# Changing a nanobody against RNA polymerase subunit omega

The target is the omega subunit of DNA-directed RNA polymerase from Staphylococcus epidermidis, and the binder is a 123-residue nanobody.

Target sequence: MLNPPLNQLTAKVNSKYLIATTAAKRARELDERRETALLDQYHSSKPVGKALEEIADGKIEPVVPKEYLG

Starting nanobody: QVKLEESGGGSVQAGGSLRLSCAASGHTFSIIGMGWFRQVPGKEREGVARIDTDYGDTWYADSVRDRFTISQDNAKNTVYLQMNSLKLEDTAIYYCTLLTPVLTGKYRLEVVWGQGTQVTVSS

Structure prediction before any mutation:
Amino acid sequence: MLNPPLNQLTAKVNSKYLIATTAAKRARELDERRETALLDQYHSSKPVGKALEEIADGKIEPVVPKEYLG
Amino acid sequence: QVKLEESGGGSVQAGGSLRLSCAASGHTFSIIGMGWFRQVPGKEREGVARIDTDYGDTWYADSVRDRFTISQDNAKNTVYLQMNSLKLEDTAIYYCTLLTPVLTGKYRLEVVWGQGTQVTVSS
Repeated sequence: MLNPPLNQLTAKVNSKYLIATTAAKRARELDERRETALLDQYHSSKPVGKALEEIADGKIEPVVPKEYLG
Repeated sequence: QVKLEESGGGSVQAGGSLRLSCAASGHTFSIIGMGWFRQVPGKEREGVARIDTDYGDTWYADSVRDRFTISQDNAKNTVYLQMNSLKLEDTAIYYCTLLTPVLTGKYRLEVVWGQGTQVTVSS
């Protein structure tokens, strides 16, 4: 069994994977509940695009809490 | 919001097996992952096993690898921990956990904890 050096490269991959997964979850939530919108206006007409705009504006923090890693 | 309900804990002799269950209810679509932590009183909590809900990838602590197996049901809102070849050092409170986004000003990832279930391994 190997530690994650593993653990530094995996952390980067997990972060990008986590961004994509979080955006997908947010897009569905936004589509179902428009009142949760985090921006006043969106350029994209599609939910995933709107979620990506929220990420770009810093409204989404796709970071694993420290306690979950332990 | 998402809530957790654990079951399956109890007492068992060393070398025995137990199966823990954890059911999530509520906004379960948002769940990114589920897992188990354990804590011996007076010590820090430690991760035991985790599963990515959508892709099914698993992780295990070295101390339980090859003895414990995490799995999920078809609806992906219940996880199970099959604990085989139990040892005295596996005695702990086992907490089901999940990772989910929460909207509190920002859209942030949080860990939701179950109430915990006691597992006692005796010789």

The site includes the target's helical face from Y17 to E29, the area around T36 and L38, and a stretch from K59 through a short helix at Y68. Numbering runs sequentially along each chain, without an antibody scheme. All structures and binding effects here are computed, and it would take experiments to confirm them. Each step modifies the current lead, meaning the best design so far, which at first is the starting nanobody.

1. Are F29Y, K106T and Y107Q together predicted to improve on the current lead? The binder's F29 touches target K25 and R28, and K106 forms a salt bridge with target E61. Y107 lies against the target's T22, R26 and I60, hydrogen bonds to E29, and pairs backbones with K59 and E61. No, this is a large step backward, with no reliable model of the complex. Losing both a charge pair and a well-embedded ring could explain it, though neither is tested alone here.

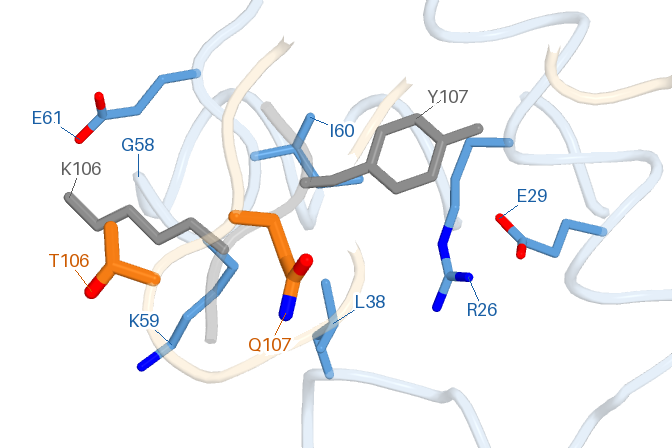
Y107Q and K106T near target R26, E29, I60 and E61, with old side chains in gray, new ones in orange and target residues in blue. Dashes in these pictures mark polar contacts in a single prediction; the text goes by what most predictions agree on, which may be fewer bonds.

2. Is L103F with L109K an upgrade for predicted binding? In the binder's CDR3 loop, L103 rests on target T36 and L38, and L109 on target L18, P62 and V63. No, it's a steep downgrade, and the binder's position becomes uncertain. One plausible cost is putting lysine's charge into a greasy patch.

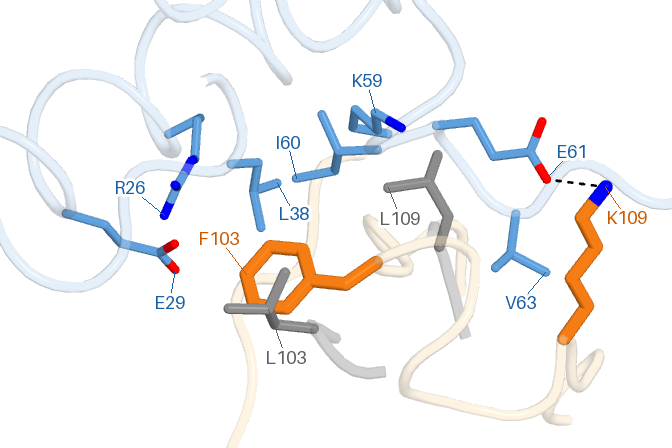
L103F and L109K, with target L38, I60, E61 and V63.

3. How does R50M fare against the current lead? The CDR2 arginine lies against target Y68 and hydrogen bonds to its backbone. It is predicted to underperform badly, with no dependable binding pose. Methionine keeps a long side chain but cannot donate that hydrogen bond, which suggests the arginine's polar tip matters.

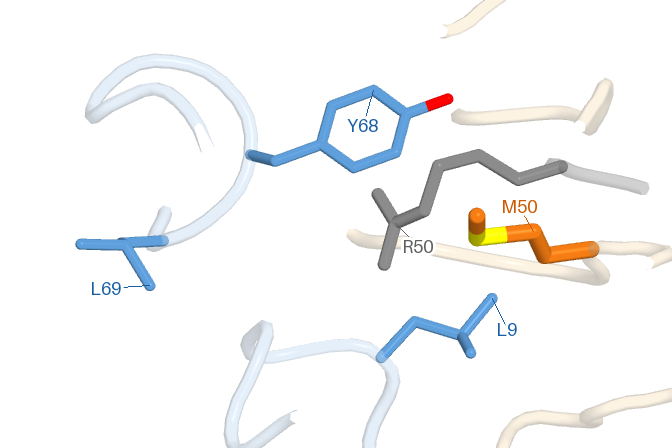
R50M beside target L9, Y68 and L69.

4. Would S30Q be expected to improve binding? This CDR1 serine only grazes target K25. No, it's a step backward, and the model cannot settle on a placement. So light a contact does little to explain the loss, although glutamine may be too long for this spot.

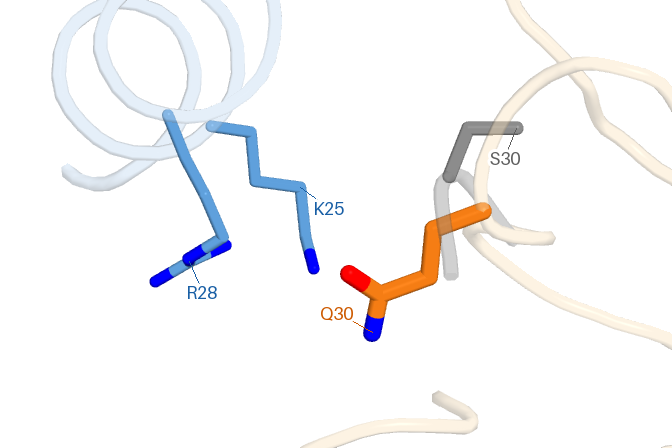
S30Q near target K25 and R28.

5. Does Y107F count as a predicted upgrade? The binder's tyrosine sits among target T22, R26 and I60 and hydrogen bonds to target E29. No, it's a downgrade, without a trustworthy pose. Phenylalanine lacks only the hydroxyl, so the likely cost is that group's bond to the glutamate.

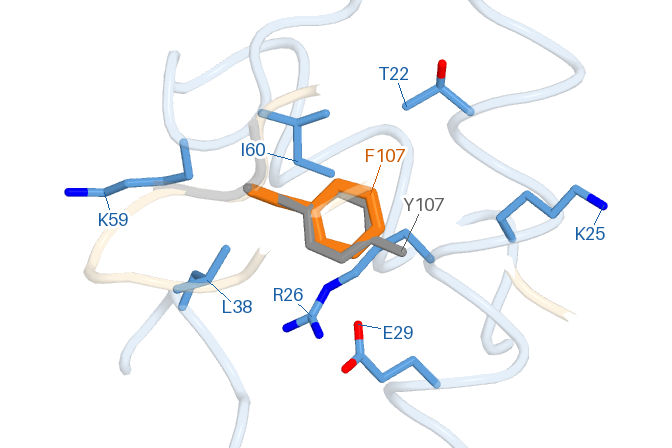
Y107F among target T22, R26, E29 and I60.

6. What do F29I, D54S and L109G do to predicted binding? The binder's F29 contacts target K25 and R28, D54 forms a salt bridge with K25, and L109 covers target L18, P62 and V63. The variant falls far short of the current lead and has no clear docking position. It gives up a ring, a negative charge and a hydrophobic side chain at once, and any of these could matter.

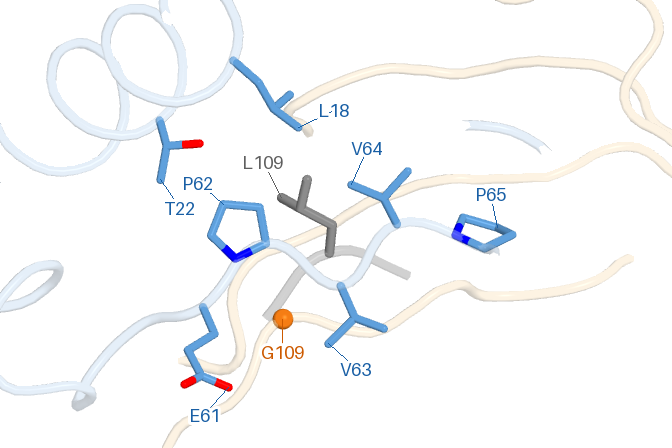
L109G, with target L18, P62, V63 and V64.

7. Is the combination of F29Y, G33A and L103I modelled as an improvement? The binder's F29 meets target K25 and R28, G33 brushes target Y68, and L103 leans on target T36 and L38. No, it's a step backward. The new tyrosine lies against target E29, while alanine and isoleucine keep their predecessors' contacts. Elsewhere, binder T97 gains hydrogen bonding to target Y68, but binder I32 and L109 lose target T21 and L18, respectively. A looser fit against that helix may be the cost, though no single change can be blamed.

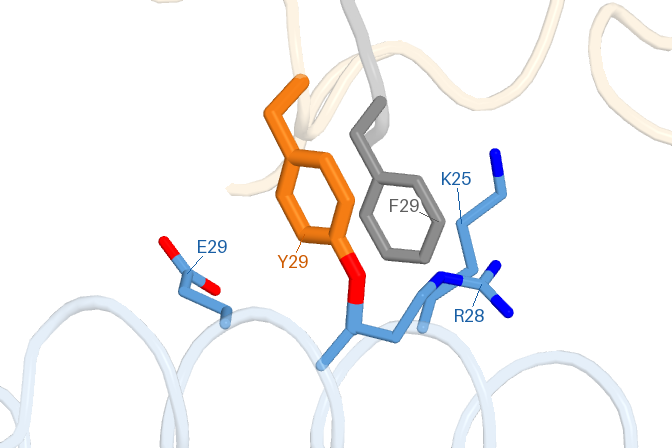
F29Y beside target K25, R28 and E29.

8. Is L103Q an upgrade in the predictions? The binder's leucine sits against target T36 and L38. No, it's a major downgrade, and no convincing complex emerges. Glutamine is similar in size but polar, so this position probably prefers a nonpolar side chain.

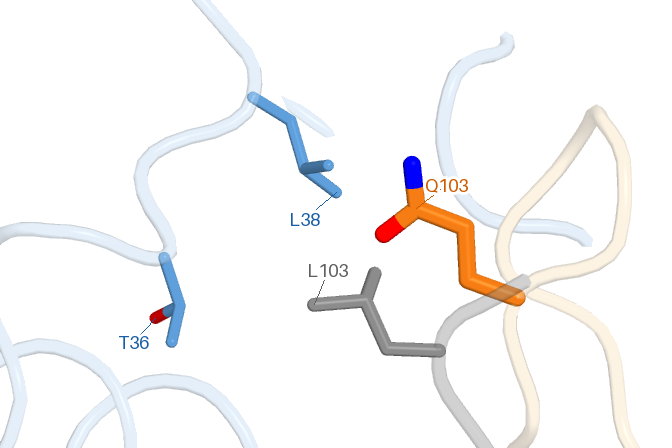
L103Q next to target T36 and L38.

9. How do D54G and L103G compare with the current lead? The binder's D54 pairs with the charge of target K25, and L103 touches target T36 and L38. They are predicted to do far worse, leaving the pose unresolved. Glycine removes both side chains and adds flexibility to both loops, any part of which could contribute.

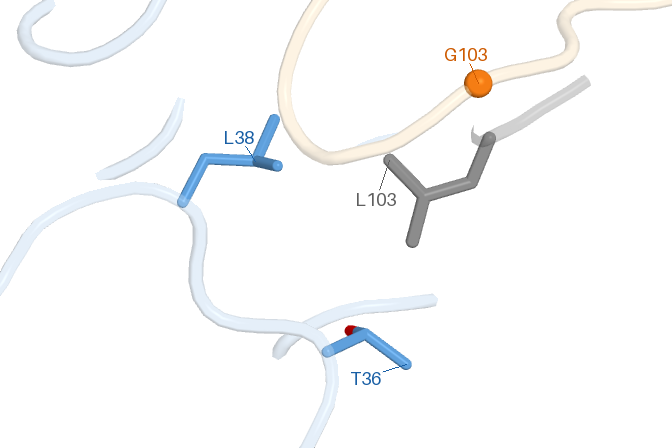
L103G near target T36 and L38, with the variant laid onto the earlier design's pose.

10. Should we expect an improvement from S30P, D54N and V111P? The binder's S30 skims target K25, D54 makes a salt bridge to it, and V111 nestles against target P65, E67 and Y68. No, this is a big step backward, with no reliable placement. Asparagine cannot supply the negative charge, and the prolines may distort the backbone.

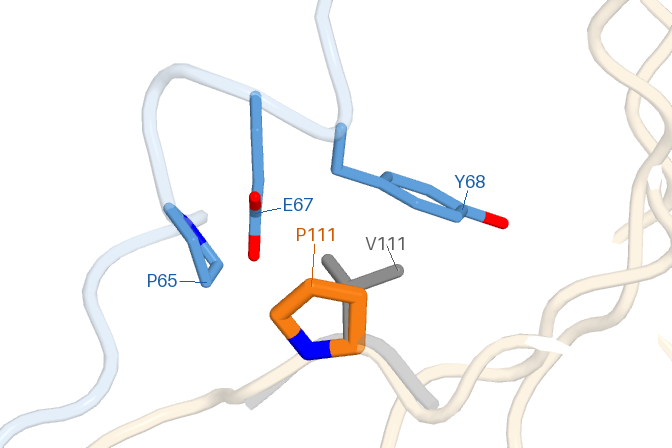
V111P near target P65, E67 and Y68, with the variant laid onto the earlier design's pose.

11. Is L103F on its own a predicted upgrade? Again, the leucine being replaced contacts target T36 and L38. No, it's a downgrade. Phenylalanine keeps L38 but loses T36, and binder I32 and Y107 slip off target T21 and T22, respectively. New contacts appear elsewhere, including with target E29, Y68 and L69. The bulky ring may shift how the binder sits on the helix.

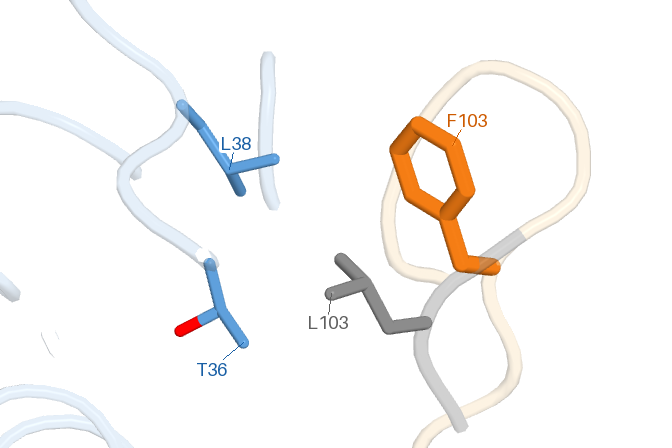
L103F beside target T36 and L38.

12. How does I31Q affect the modelled binding? The binder's I31 hydrogen bonds to target K25 through its backbone. The variant underperforms the current lead, and its pose is uncertain. The contacts don't explain this, since glutamine has the same backbone; perhaps isoleucine helps hold CDR1 in shape.

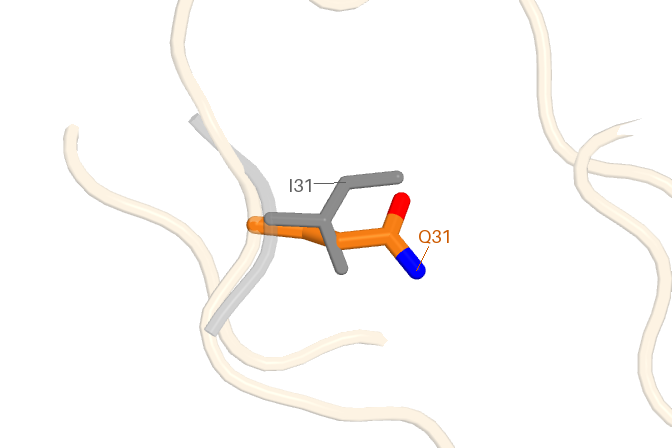
I31Q, with no target residue close enough to be drawn.

13. Are L99Q, R108F and L109R predicted to improve matters? The binder's L99 lies on target P65 and Y68, R108 forms a salt bridge with target E61, and L109 touches target L18, P62 and V63. No, they are a long step backward, with no dependable model of the interface. Two hydrophobic side chains turn polar or charged while a charge pair disappears, all plausibly a poor match for this surface.

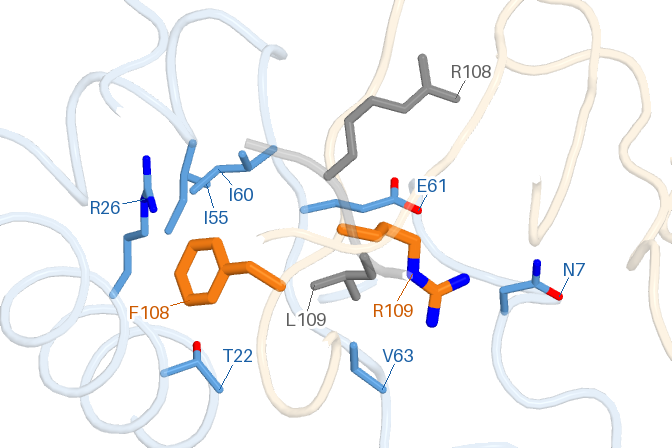
L109R and R108F, with target T22, I60, E61 and V63.

14. Do I32F, T53S and D57A add up to a predicted upgrade? The binder's I32 touches target L18 and T21, while T53 and D57 have no lasting contact with the target. Yes, it's an upgrade, and all three carry forward in the new lead. F32 spreads over target T21, T22 and K25, S53 just reaches K25, and A57 meets target P5. Binder S30 also engages target K25 and E29, and F29 reaches target T36, although CDR3 gives up contacts with target T22, T36 and K59. A closer fit of CDR1 along the helix may be the reason, but the changes share the credit.

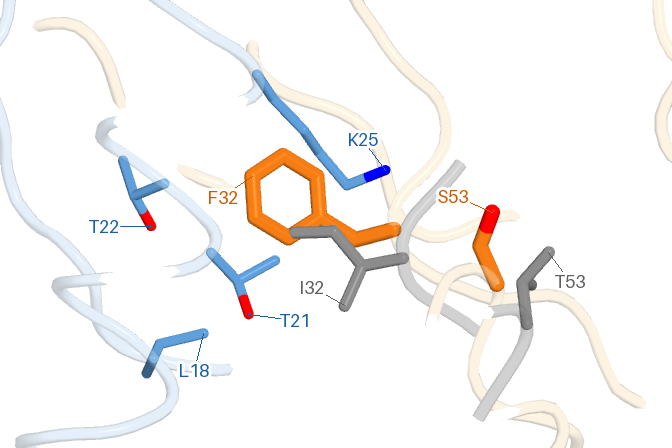
I32F and T53S along target L18, T21, T22 and K25.

15. How do I31V, G35E and L99I measure up to the current lead? The binder's I31 backbone bonds to target K25, G35 lightly touches target Y68, and L99 rests on target V64, P65 and Y68. They are predicted to underperform by a wide margin, with no settled pose. Two swaps are conservative, so crowding a glutamate in near Y68 is a natural suspect, though an unproven one.

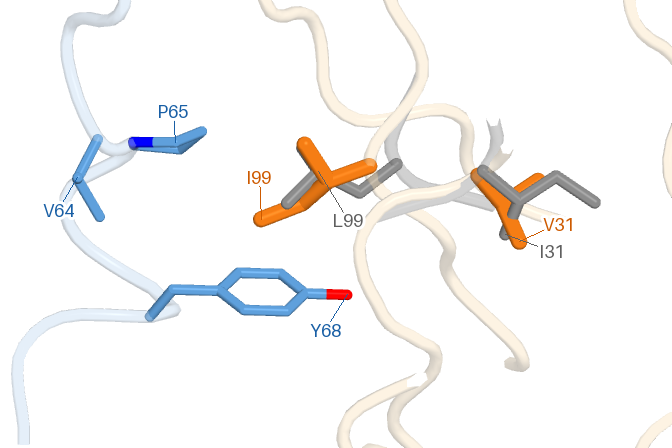
L99I and I31V, with target V64, P65 and Y68.

16. Is F29Y with L103V a predicted improvement? In the current lead, binder F29 lies against target E29 and T36, and L103 touches target L38. Yes, it's an improvement, and both changes join the lead. Tyrosine keeps the same partners, while valine only grazes L38. Hydrogen bonds from binder M34 to target Y68 and from R50 to target L69 drop out, as does Y55's contact with target N3, so the contacts don't explain the gain. F29Y also appears in two losing variants, so its value may depend on the changes around it.

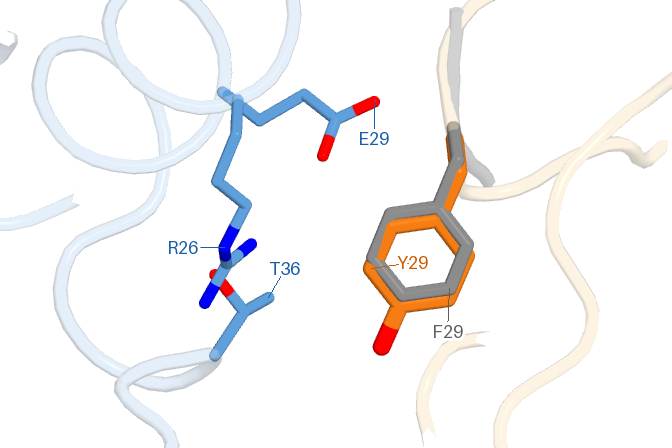
F29Y near target R26, E29 and T36.

17. Is P101A an upgrade for computed binding? This CDR3 proline makes only glancing contact with target E29. Yes, it's an upgrade, and it is kept. Alanine has no steady contact of its own, but the backbones of binder T28 and M34 now hydrogen bond to target R33 and Y68, respectively, and binder F37 meets target G70. The benefit is probably indirect, with a less constrained loop letting the rest of the binder settle.

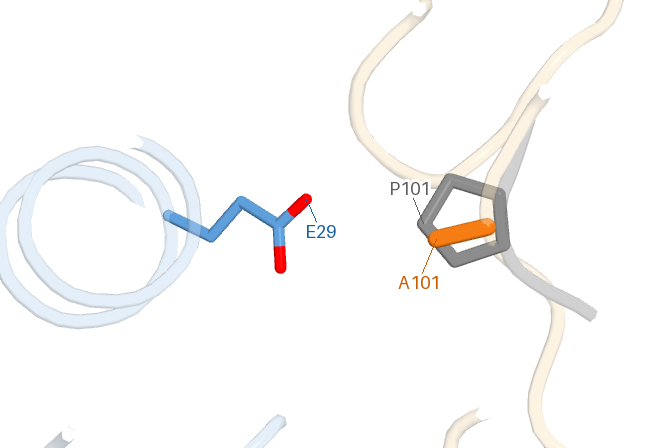
P101A near target E29.

The best design overall carries F29Y, I32F, T53S, D57A, P101A and L103V. It is predicted to bind far better than the starting nanobody, and its interface is modelled with confidence.

Final nanobody: QVKLEESGGGSVQAGGSLRLSCAASGHTYSIFGMGWFRQVPGKEREGVARIDSDYGATWYADSVRDRFTISQDNAKNTVYLQMNSLKLEDTAIYYCTLLTAVVTGKYRLEVVWGQGTQVTVSS

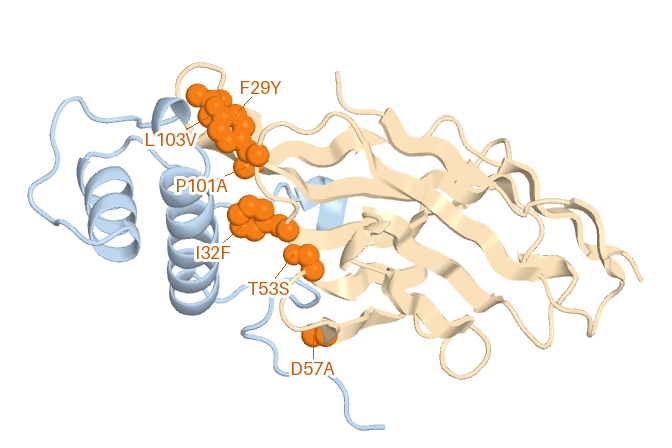
The whole final complex, with the target in pale blue, the binder in pale orange and the side chains that differ from the start as orange spheres.

So what does this target want? Along its helix from T21 to E29, the predictions favor aromatic rings at binder positions 29 and 32, though both arrive alongside other changes. They also favor keeping S30 and I31, with S53 and the acidic D54 meeting target K25. Binder Y107 bridges that helix and the target's K59 to E61 loop, and does best with its hydroxyl intact. Beside it, the positively charged K106 and R108 pair with target E61.

Around target V64, P65 and Y68, the models favor hydrophobic side chains at binder positions 99, 109 and 111, with R50 bonding to the target backbone. Position 103 appears to suit a modest nonpolar residue such as leucine or valine, and alanine beats proline at 101.

The clearest things to avoid, each predicted to hurt on its own, are glutamine at 30, 31 or 103, phenylalanine at 103 or 107, and methionine at 50. Removing the salt bridges or putting charge at 109 also looks unfavorable, although that evidence comes only from combined changes.